# An antibody Fv against a Methylophaga TIGR02647 family protein

An aspartate on an acidic helix, approached by both antibody chains, distinguished this site on the TIGR02647 family protein from Methylophaga sp. All structures were modeled, and every binding outcome was a prediction drawn from them rather than a measurement.

Target sequence: MQQQKIDQIEVLLQFDPSNTLQGIKIHHSTARDGLVEAAQQLFNNGLITQPDGGYLTDLGHETAEHLHTAIQLMSPAN

Starting Fv: VH: QVQLQQSRAELARPGASVKMSCKASGYTLTVELIQWVKQRPGQALEWIGYILLYVGSIKNNQKFKDKATLTADKSSSTAYMQLSSLTSDDSAVYYCARYQIKYGYWGQGTTLTVSS VL: DIVLTQSPAILSVTPGDSVSLSCRASQSIKEHIHWYQQRSHESPRLLITYADIQASGIPSRFSGNGSGTDFTLNINSVETEDFGMYFCQQEAELPKTFGGGTKLEIK

Folding the sequences together gives this model.
């Protein structure tokens, strides 16, 4: 898996998929460059509402839900 | 430029089913999510649901869960909506739509007339 | 379901007038609202997204504001092509819902 895709997944996982009214912001001054570029890529592809975060779009929400589900399935609850 | 081309107008009898289509073109690799909306003449739009073209995941308005069935064919970038057990209340214009930050893409609409 | 109440239902104006259209949500949706224009016999057209962001290709005379429950679409100096229906839509939660619309008509 390419690092760019890993960084995009990391950004998406920062969102709470159960709360569409909670957004995030990737701060250019403190975030590593890979996350800054990942947020821009997610915005360009229509998954988030701002180049530096904002809210999930419908597509972003569906993507984040699938990612959270995949991670839970790889880590069975005790 | 994204275009959503919808199937032609349908005339159907009560109790029948119809299946209409919405073909995405232009930026097909980036057109992942297609929404369906109902508009009766002179009335507000009603959201039916959406489908992800590639994975087939669906979210439905509960009001339409037994009326509308959403499917997709990712190889042709086409979304489908089947309306079942038709009544005169199903007579409307049906739109498919895609939202991408600052861009709202809408098909031209498919008119369904249900007549006795 | 989140109810969006638009007012007025009908707004009669002369070209050149400036107008404001209201949309009120039954609960807070923050900025999760979009505005659409629909002319007779046409598909809806996105005007404003996320309360105050102008959609691509939309004239600057269209603007939006508001947050929470009260939202406004502004049209400065109405032109003849602006007559038609205007709808707000929320996507803060599913099912997505639309307002009942405001008809902008020539006085």
């Amino acid at each position: 898996m390419q690092q760019q895709k890993i960084d995009q997944i990391e950004v998406l996982l920062q969102f709470d998929p159960s709360n569409t009214l909670q957004g995030i912001k990737i701060h250019h001054s403190t975030a590593r460059d890979g996350l800054v570029e990942a947020a821009q890529q997610l915005f360009n592809n229509g998954l988030i509402t701002q180049p530096d975060g904002g809210y999930l779009t419908d597509l972003g929400h569906e993507t984040a839900e699938h990612l959270h589900t995949a991670i839970q399935l790889m880590s069975p609850a005790n | 430029q994204v275009q959503l081309q919808q199937s032609r107008a349908e005339l159907a009898r009560p109790g029948a089913s119809v299946k209409m289509s919405c073909k995405a073109s232009g930026y097909t690799l980036t057109v992942e999510l297609i929404q369906w909306v109902k508009q009766r003449p002179g009335q507000a739009l009603e959201w039916i649901g959406y489908i992800l073209l590639y994975v087939g995941s669906i979210k439905n308005n509960q009001k339409f869960k037994d009326k509308a069935t959403l499917t997709a064919d990712k190889s042709s970038s086409t979304a489908y909506m089947q309306l079942s057990s038709l009544t005169s209340d199903d007579s409307a214009v049906y739109y498919c739509a895609r939202y991408q930050i600052k861009y709202g893409y809408w098909g031209q609409g498919t008119t369904l007339t249900v007549s006795s | 379901d989140i109810v969006l109440t638009q007012s007025p239902a009908i707004l009669s104006v002369t070209p050149g007038d400036s107008v404001s259209l209201s949309c009120r949500a039954s609960q807070s949706i923050k900025e999760h609202i979009h505005w659409y224009q629909q002319r007779s016999h046409e598909s809806p057209r996105l005007l404003i997204t996320y309360a105050d962001i102008q959609a691509s290709g939309i004239p600057s005379r269209f603007s939006g504001n508001g947050s929470g429950t009260d939202f406004t679409l502004n049209i400065n100096s109405v032109e003849t092509e602006d007559f038609g229906m205007y709808f707000c839509q929320q996507e803060a939660e599913l099912p997505k819902t639309f307002g009942g619309g405001t008809k902008l008509e020539i006085k």

Numbering was sequential along each chain; binder residues are marked VH or VL, and unmarked residues are the target's. Initially, VH faced helical D58, L59, E62, E65 and H66 and reached F43, while VL covered loop residues T20, L21, T49 and Y55 and also met D58. A script made each design by mutating the parent sequence, the best found so far.

## The helix face and flanking loops

Design 1 changed L to R at VH position 52, S to F at VH 57, E to M at VL 31 and Y to L at VL 50. The predicted binding verdict: much worsened. The original residues had contacted E62, H66, Y55 and T49, but no reliable pose emerged to show which change mattered.

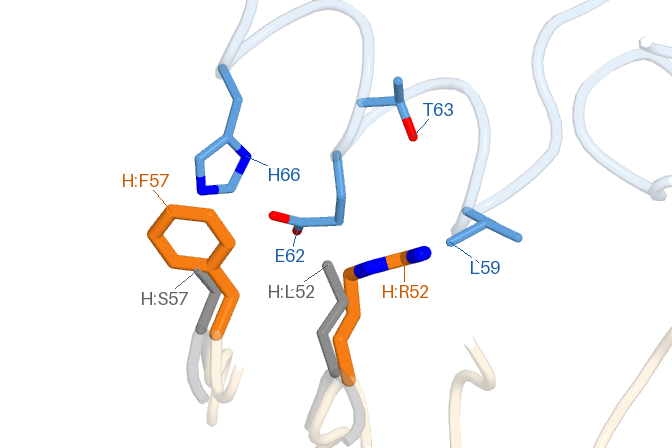
VH L to R at 52 and S to F at 57, overlaid on the parent pose near L59, E62 and H66, with old side chains gray, new ones orange and target residues blue. Throughout, dashed lines are the polar contacts of just the one model drawn; only those that persist from model to model count as bonds in the text.

When S to R at VH position 57 and A to V at VL 92 were introduced in design 2, the predicted complex was weaker. The serine had hydrogen-bonded to H66, and the alanine's backbone to T20. Larger residues may have crowded these bonds, although their placement was uncertain.

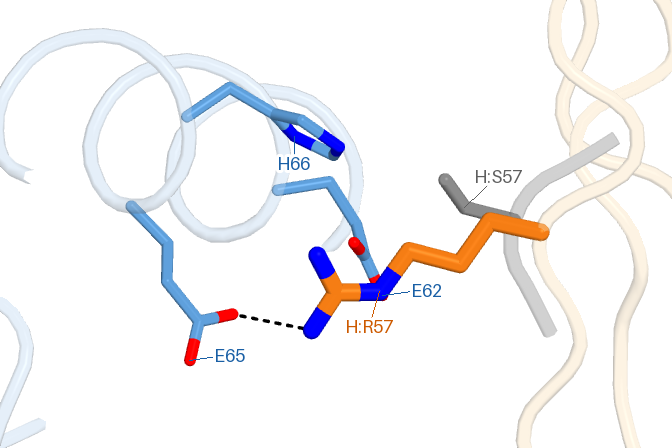
VH S to R at 57, with target E62, E65 and H66.

Design 3, with I to Y at VH position 101 and I to V at VL 29, was predicted to bind more weakly than the parent sequence. VH I101 had rested against F43, T49 and T57, whereas VL I29 only grazed L21. Tyrosine was possibly too bulky for the F43 patch, but no dependable structure supported this.

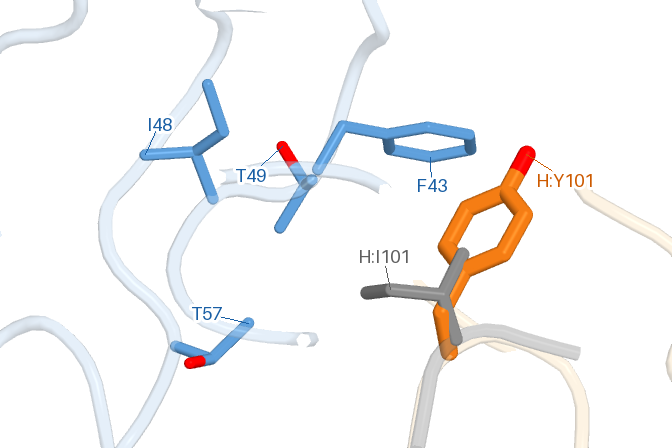
VH I to Y at 101, with target F43, T49 and T57.

Following Y to I at VL position 50 and K to Y at VL 96 in design 4, predicted affinity fell sharply. VL Y50 had covered T49 and Y55, and VL K96 had formed a salt bridge with D58. The new geometry was unresolved, but neutral tyrosine could not have preserved that charge pair.

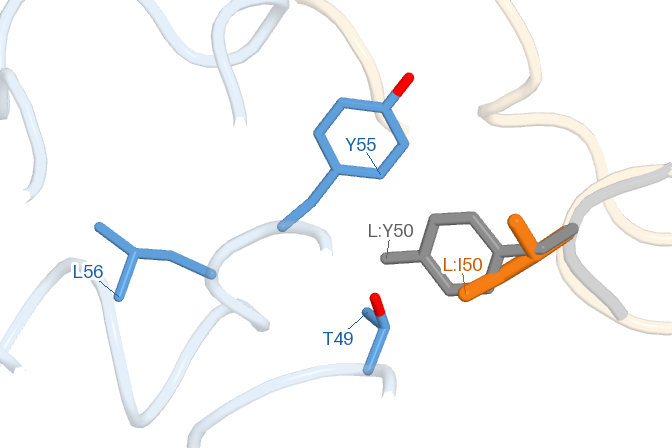
VL Y to I at 50, overlaid on the parent pose near target T49, Y55 and L56.

Carrying L to W at VH position 52, L to P at VH 53, V to F at VH 55 and I to L at VH 101, design 5 was expected to attach more firmly. It became the parent sequence. Where leucine had met only E62, VH W52 spanned L59, E62, T63 and H66, and VH F55 lay against H66, which valine had merely brushed. VH P53, like its predecessor, made no stable contact, and VH L101 kept F43 and T49 but left T57. Nearby, VH L33 gained L59 and E62, and VH Q35 hydrogen-bonded to D58. Broad aromatic rings plausibly covered the helix better, though no mutation was tested alone.

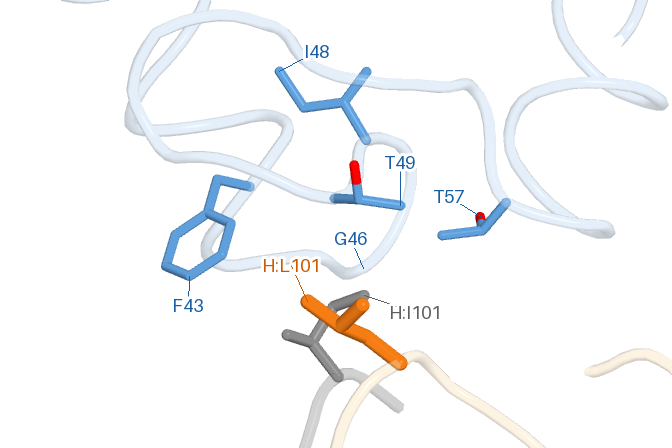
VH I to L at 101, with target F43, T49 and T57.

## The tyrosines of VH and VL and their surroundings

In design 6, the model indicated that Y to N at VH position 50 and L to N at VH 101 greatly weakened the interface. The tyrosine had lain against D58 and E62, hydrogen-bonding to the latter, and the leucine against F43 and T49. Short, polar asparagines probably replaced neither surface, though the pose was unreliable.

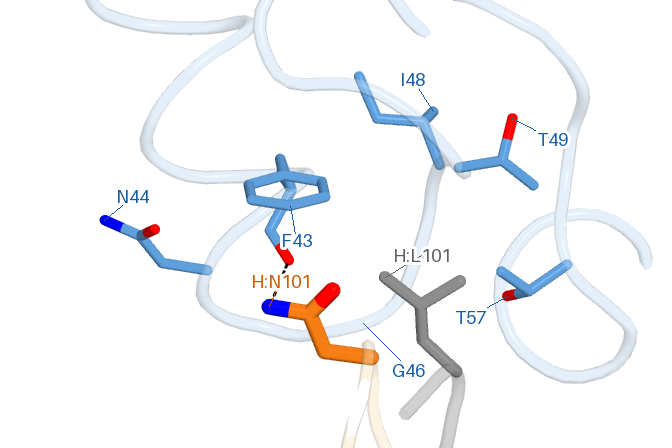
VH L to N at 101, with target F43, G46 and T49.

For design 7, H to G at VL position 32 and Y to F at VL 50, the computed verdict was worse binding. Glycine gave up histidine's hydrogen bond to the T20 backbone and its packing with T20, L21 and Y55, while phenylalanine retained T49. The missing histidine seemed the likelier cause, despite new contacts from VL K30 to Y55 and VL A92 to L21.

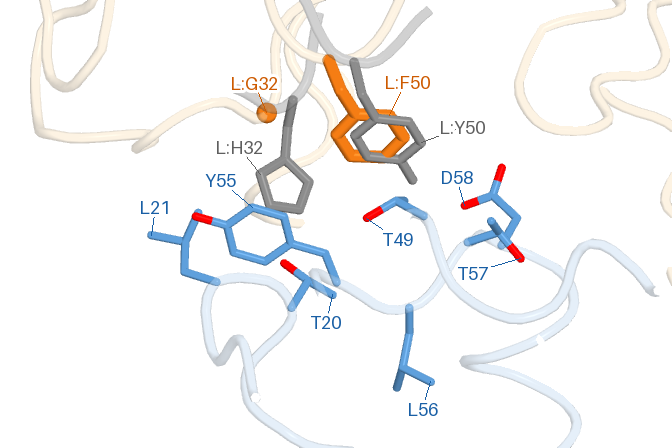
VL H to G at 32 and Y to F at 50, with target T20, L21, T49 and Y55.

When design 8 introduced Y to M at VH position 50 and K to D at VH 59, the modeled complex was far weaker. No trustworthy pose resulted. Methionine lacked the hydroxyl that had bonded to E62, and aspartate presumably faced repulsion where lysine had paired with E62 and E65.

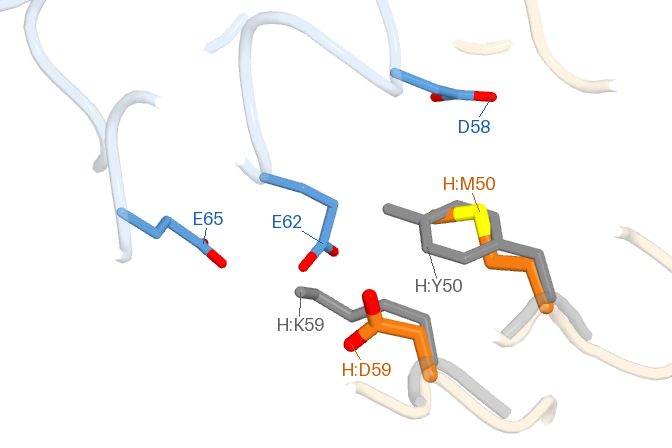
VH Y to M at 50 and K to D at 59, overlaid on the parent pose near target D58, E62 and E65.

Design 9 combined L to F at VH position 33, S to Y at VH 57, Q to T at VH 100 and Y to R at VL 50. Against the parent sequence, its predicted binding was far weaker. The replaced residues had engaged the acidic helix, the N45 backbone and T49. Added rings may have crowded the helix, but the variant could not be placed reliably.

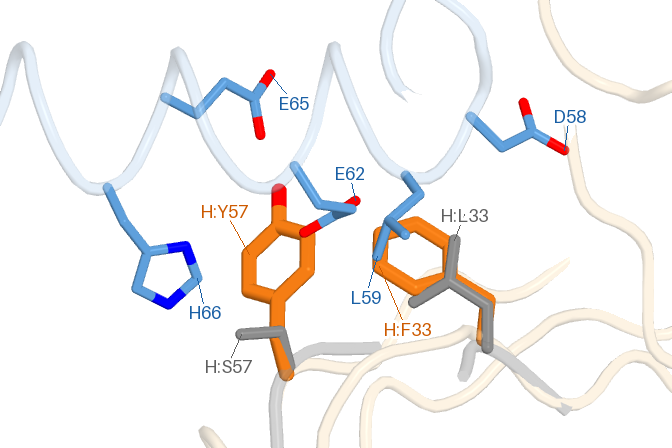
VH L to F at 33 and S to Y at 57, overlaid on the parent pose near target D58, L59, E62 and H66.

## Around N45, D58 and L59

Following V to L at VH position 31 and Q to D at VH 100 in design 10, computed affinity decreased. Leucine, like valine, only skimmed L59. Aspartate lost glutamine's hydrogen bond to the N45 backbone, plausibly because it was shorter and lacked a side-chain donor. New packing of VH K102 against F43 did not compensate.

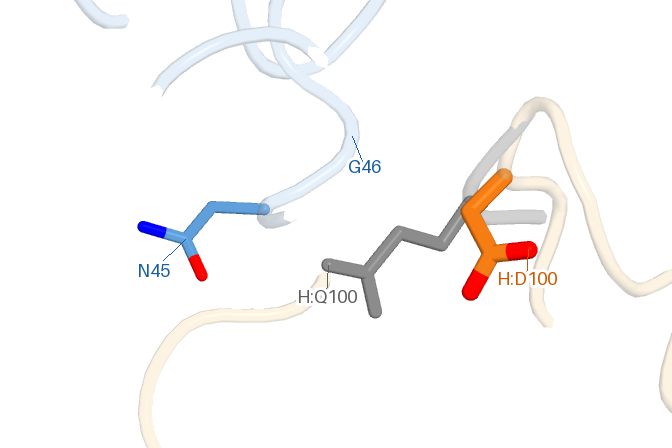
VH Q to D at 100, with target N45 and G46.

Carrying V to L at VH position 31 and E to S at VL 91, design 11 was predicted to attach much more firmly. It became the parent sequence. VL E91 had held a negative charge near D58, whereas serine made no persistent contact. VH L31 now packed against L59, VL K30 gained Y55, and VL H32 lost its packing with T20. Because the same leucine had appeared in design 10, relief of charge repulsion was the more likely explanation, although both mutations may have contributed.

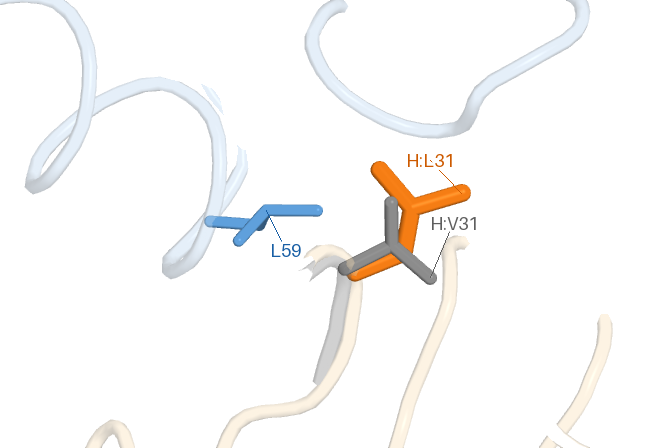
VH V to L at 31, with target L59.

In design 12, the model indicated that L to H at VH position 33, S to E at VH 57, Q to R at VH 100 and K to R at VL 30 severely weakened the interface. VH H33 and VH R100 kept their predecessors' partners, the arginine adding L59. VH E57 still bonded to H66 but brought a like charge near E62, and VL R30 lost the bond to the L21 backbone. VH Q35 and VH Y50 also released D58, and VH K59 released E62, suggesting disrupted pairing along the acidic helix.

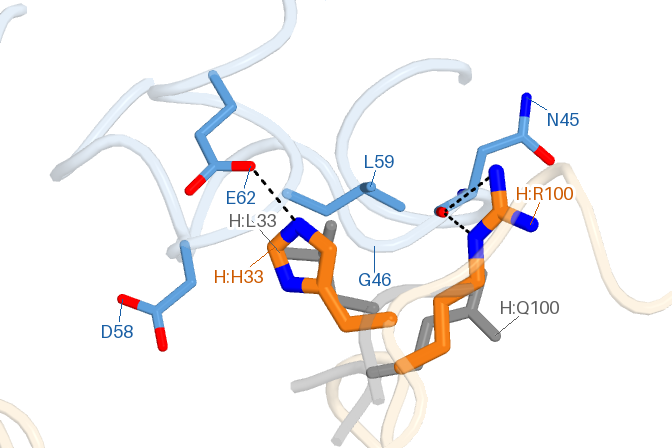
VH L to H at 33 and Q to R at 100, with target N45, D58, L59 and E62.

## The H66 edge, the periphery and the F43 patch

Design 13 changed L to F at VH position 31, F to L at VH 55, S to N at VH 57 and Y to D at VL 50. The predicted verdict was much worse binding. These positions had contacted L59, H66 and T49. Aspartate seemed a poor substitute for a ring against T49, but an uncertain pose left the cause open.

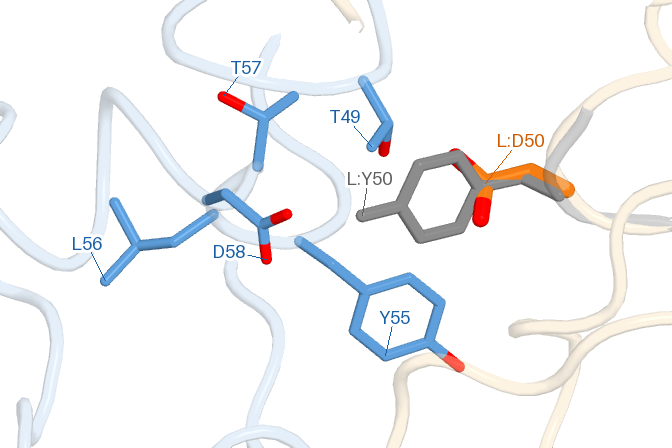
VL Y to D at 50, overlaid on the parent pose near target T49, Y55 and D58.

When Y to H at VH position 103 and D to S at VL 52 were introduced in design 14, predicted binding was essentially no different. Neither position consistently touched the target before or after, which probably explained the tolerance. VL Y50 gained contact with Y55, but the parent sequence was retained.

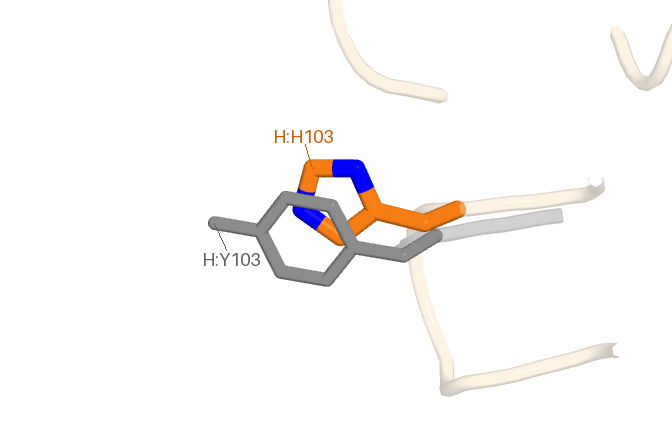
VH Y to H at 103, with no target residue close enough to draw.

Design 15, with L to Y at VH position 33, K to R at VH 59, S to N at VL 28 and I to V at VL 53, was computed to bind far more weakly than the parent sequence. Arginine preserved the salt bridges, and the VL positions were marginal throughout. VH Y33 gained a hydrogen bond to D58 but left L59 and E62, while VH Q35 lost its D58 bond and VH Y50 its helix packing. The larger ring may have displaced its neighbors.

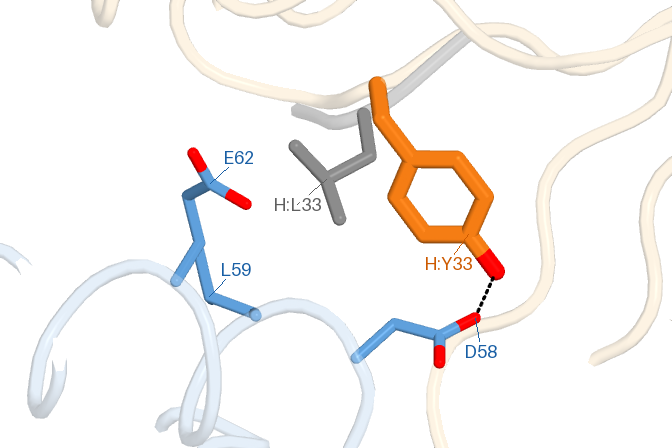
VH L to Y at 33, with target D58, L59 and E62.

Following Y to L at VH position 50, F to E at VH 55, L to A at VH 101 and Y to F at VL 50 in design 16, expected affinity dropped steeply. No credible pose was obtained. The VH mutations probably reduced packing against D58, E62, H66 and F43, whereas VL F50 had preserved the T49 contact in design 7.

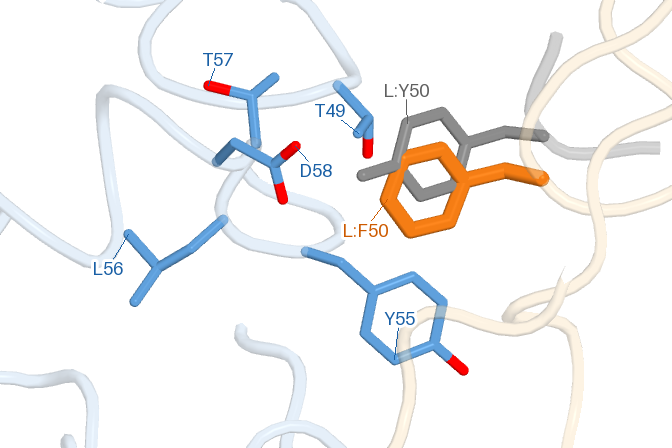
VL Y to F at 50, with target T49, Y55 and T57.

Carrying F to G at VH position 55 and L to N at VH 101, design 17 was predicted to attach less firmly. Glycine scarcely reached H66, and asparagine only brushed F43 and G46, where leucine had packed against F43 and T49. VH S57 switched its hydrogen bond from H66 to E62, and VH L33 left E62. Lost nonpolar surface at both mutated positions was a plausible cause.

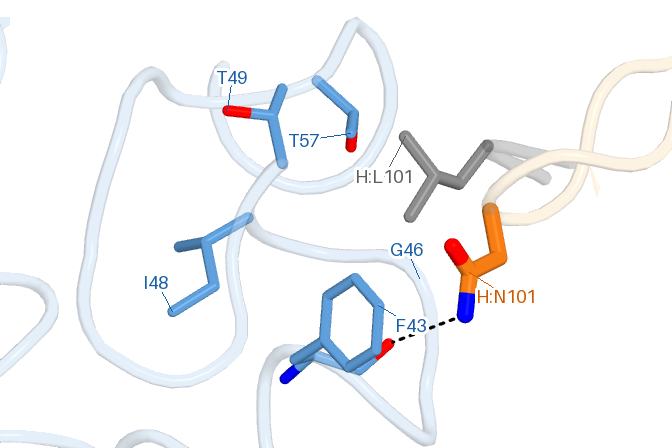
VH L to N at 101, with target F43, G46 and T49.

## The whole interface

Design 11 was the best overall, predicted to bind far better than the start through an interface modeled with moderate confidence. It carried VH W52, VH P53, VH F55 and VH L101 from design 5, plus VH L31 and VL S91.

Final Fv: VH: QVQLQQSRAELARPGASVKMSCKASGYTLTLELIQWVKQRPGQALEWIGYIWPYFGSIKNNQKFKDKATLTADKSSSTAYMQLSSLTSDDSAVYYCARYQLKYGYWGQGTTLTVSS VL: DIVLTQSPAILSVTPGDSVSLSCRASQSIKEHIHWYQQRSHESPRLLITYADIQASGIPSRFSGNGSGTDFTLNINSVETEDFGMYFCQQSAELPKTFGGGTKLEIK

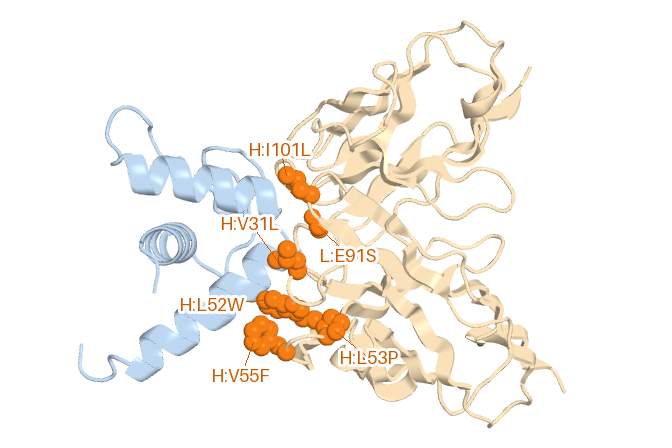
The final complex, with the target pale blue, the binder pale orange and side chains differing from the start as orange spheres.

Although mutations were always tested in groups, the predictions favored covering the helix with aromatics at VH 50, 52 and 55 and leucines at VH 31 and 33. They favored meeting its acids with VH K59, VL K96 and VH Q35, and keeping small, neutral serines at VH 57 and VL 91. Beyond the helix, they favored an aliphatic residue at VH 101 against F43, a hydrogen-bond donor at VH 100, an aromatic at VL 50, and VL K30 and VL H32 along the T20–L21 backbone. They argued against acidic side chains near D58, E62 or E65, rings at VH 33, larger residues at VH 57, and small or polar replacements at VH 50, 55 and 101.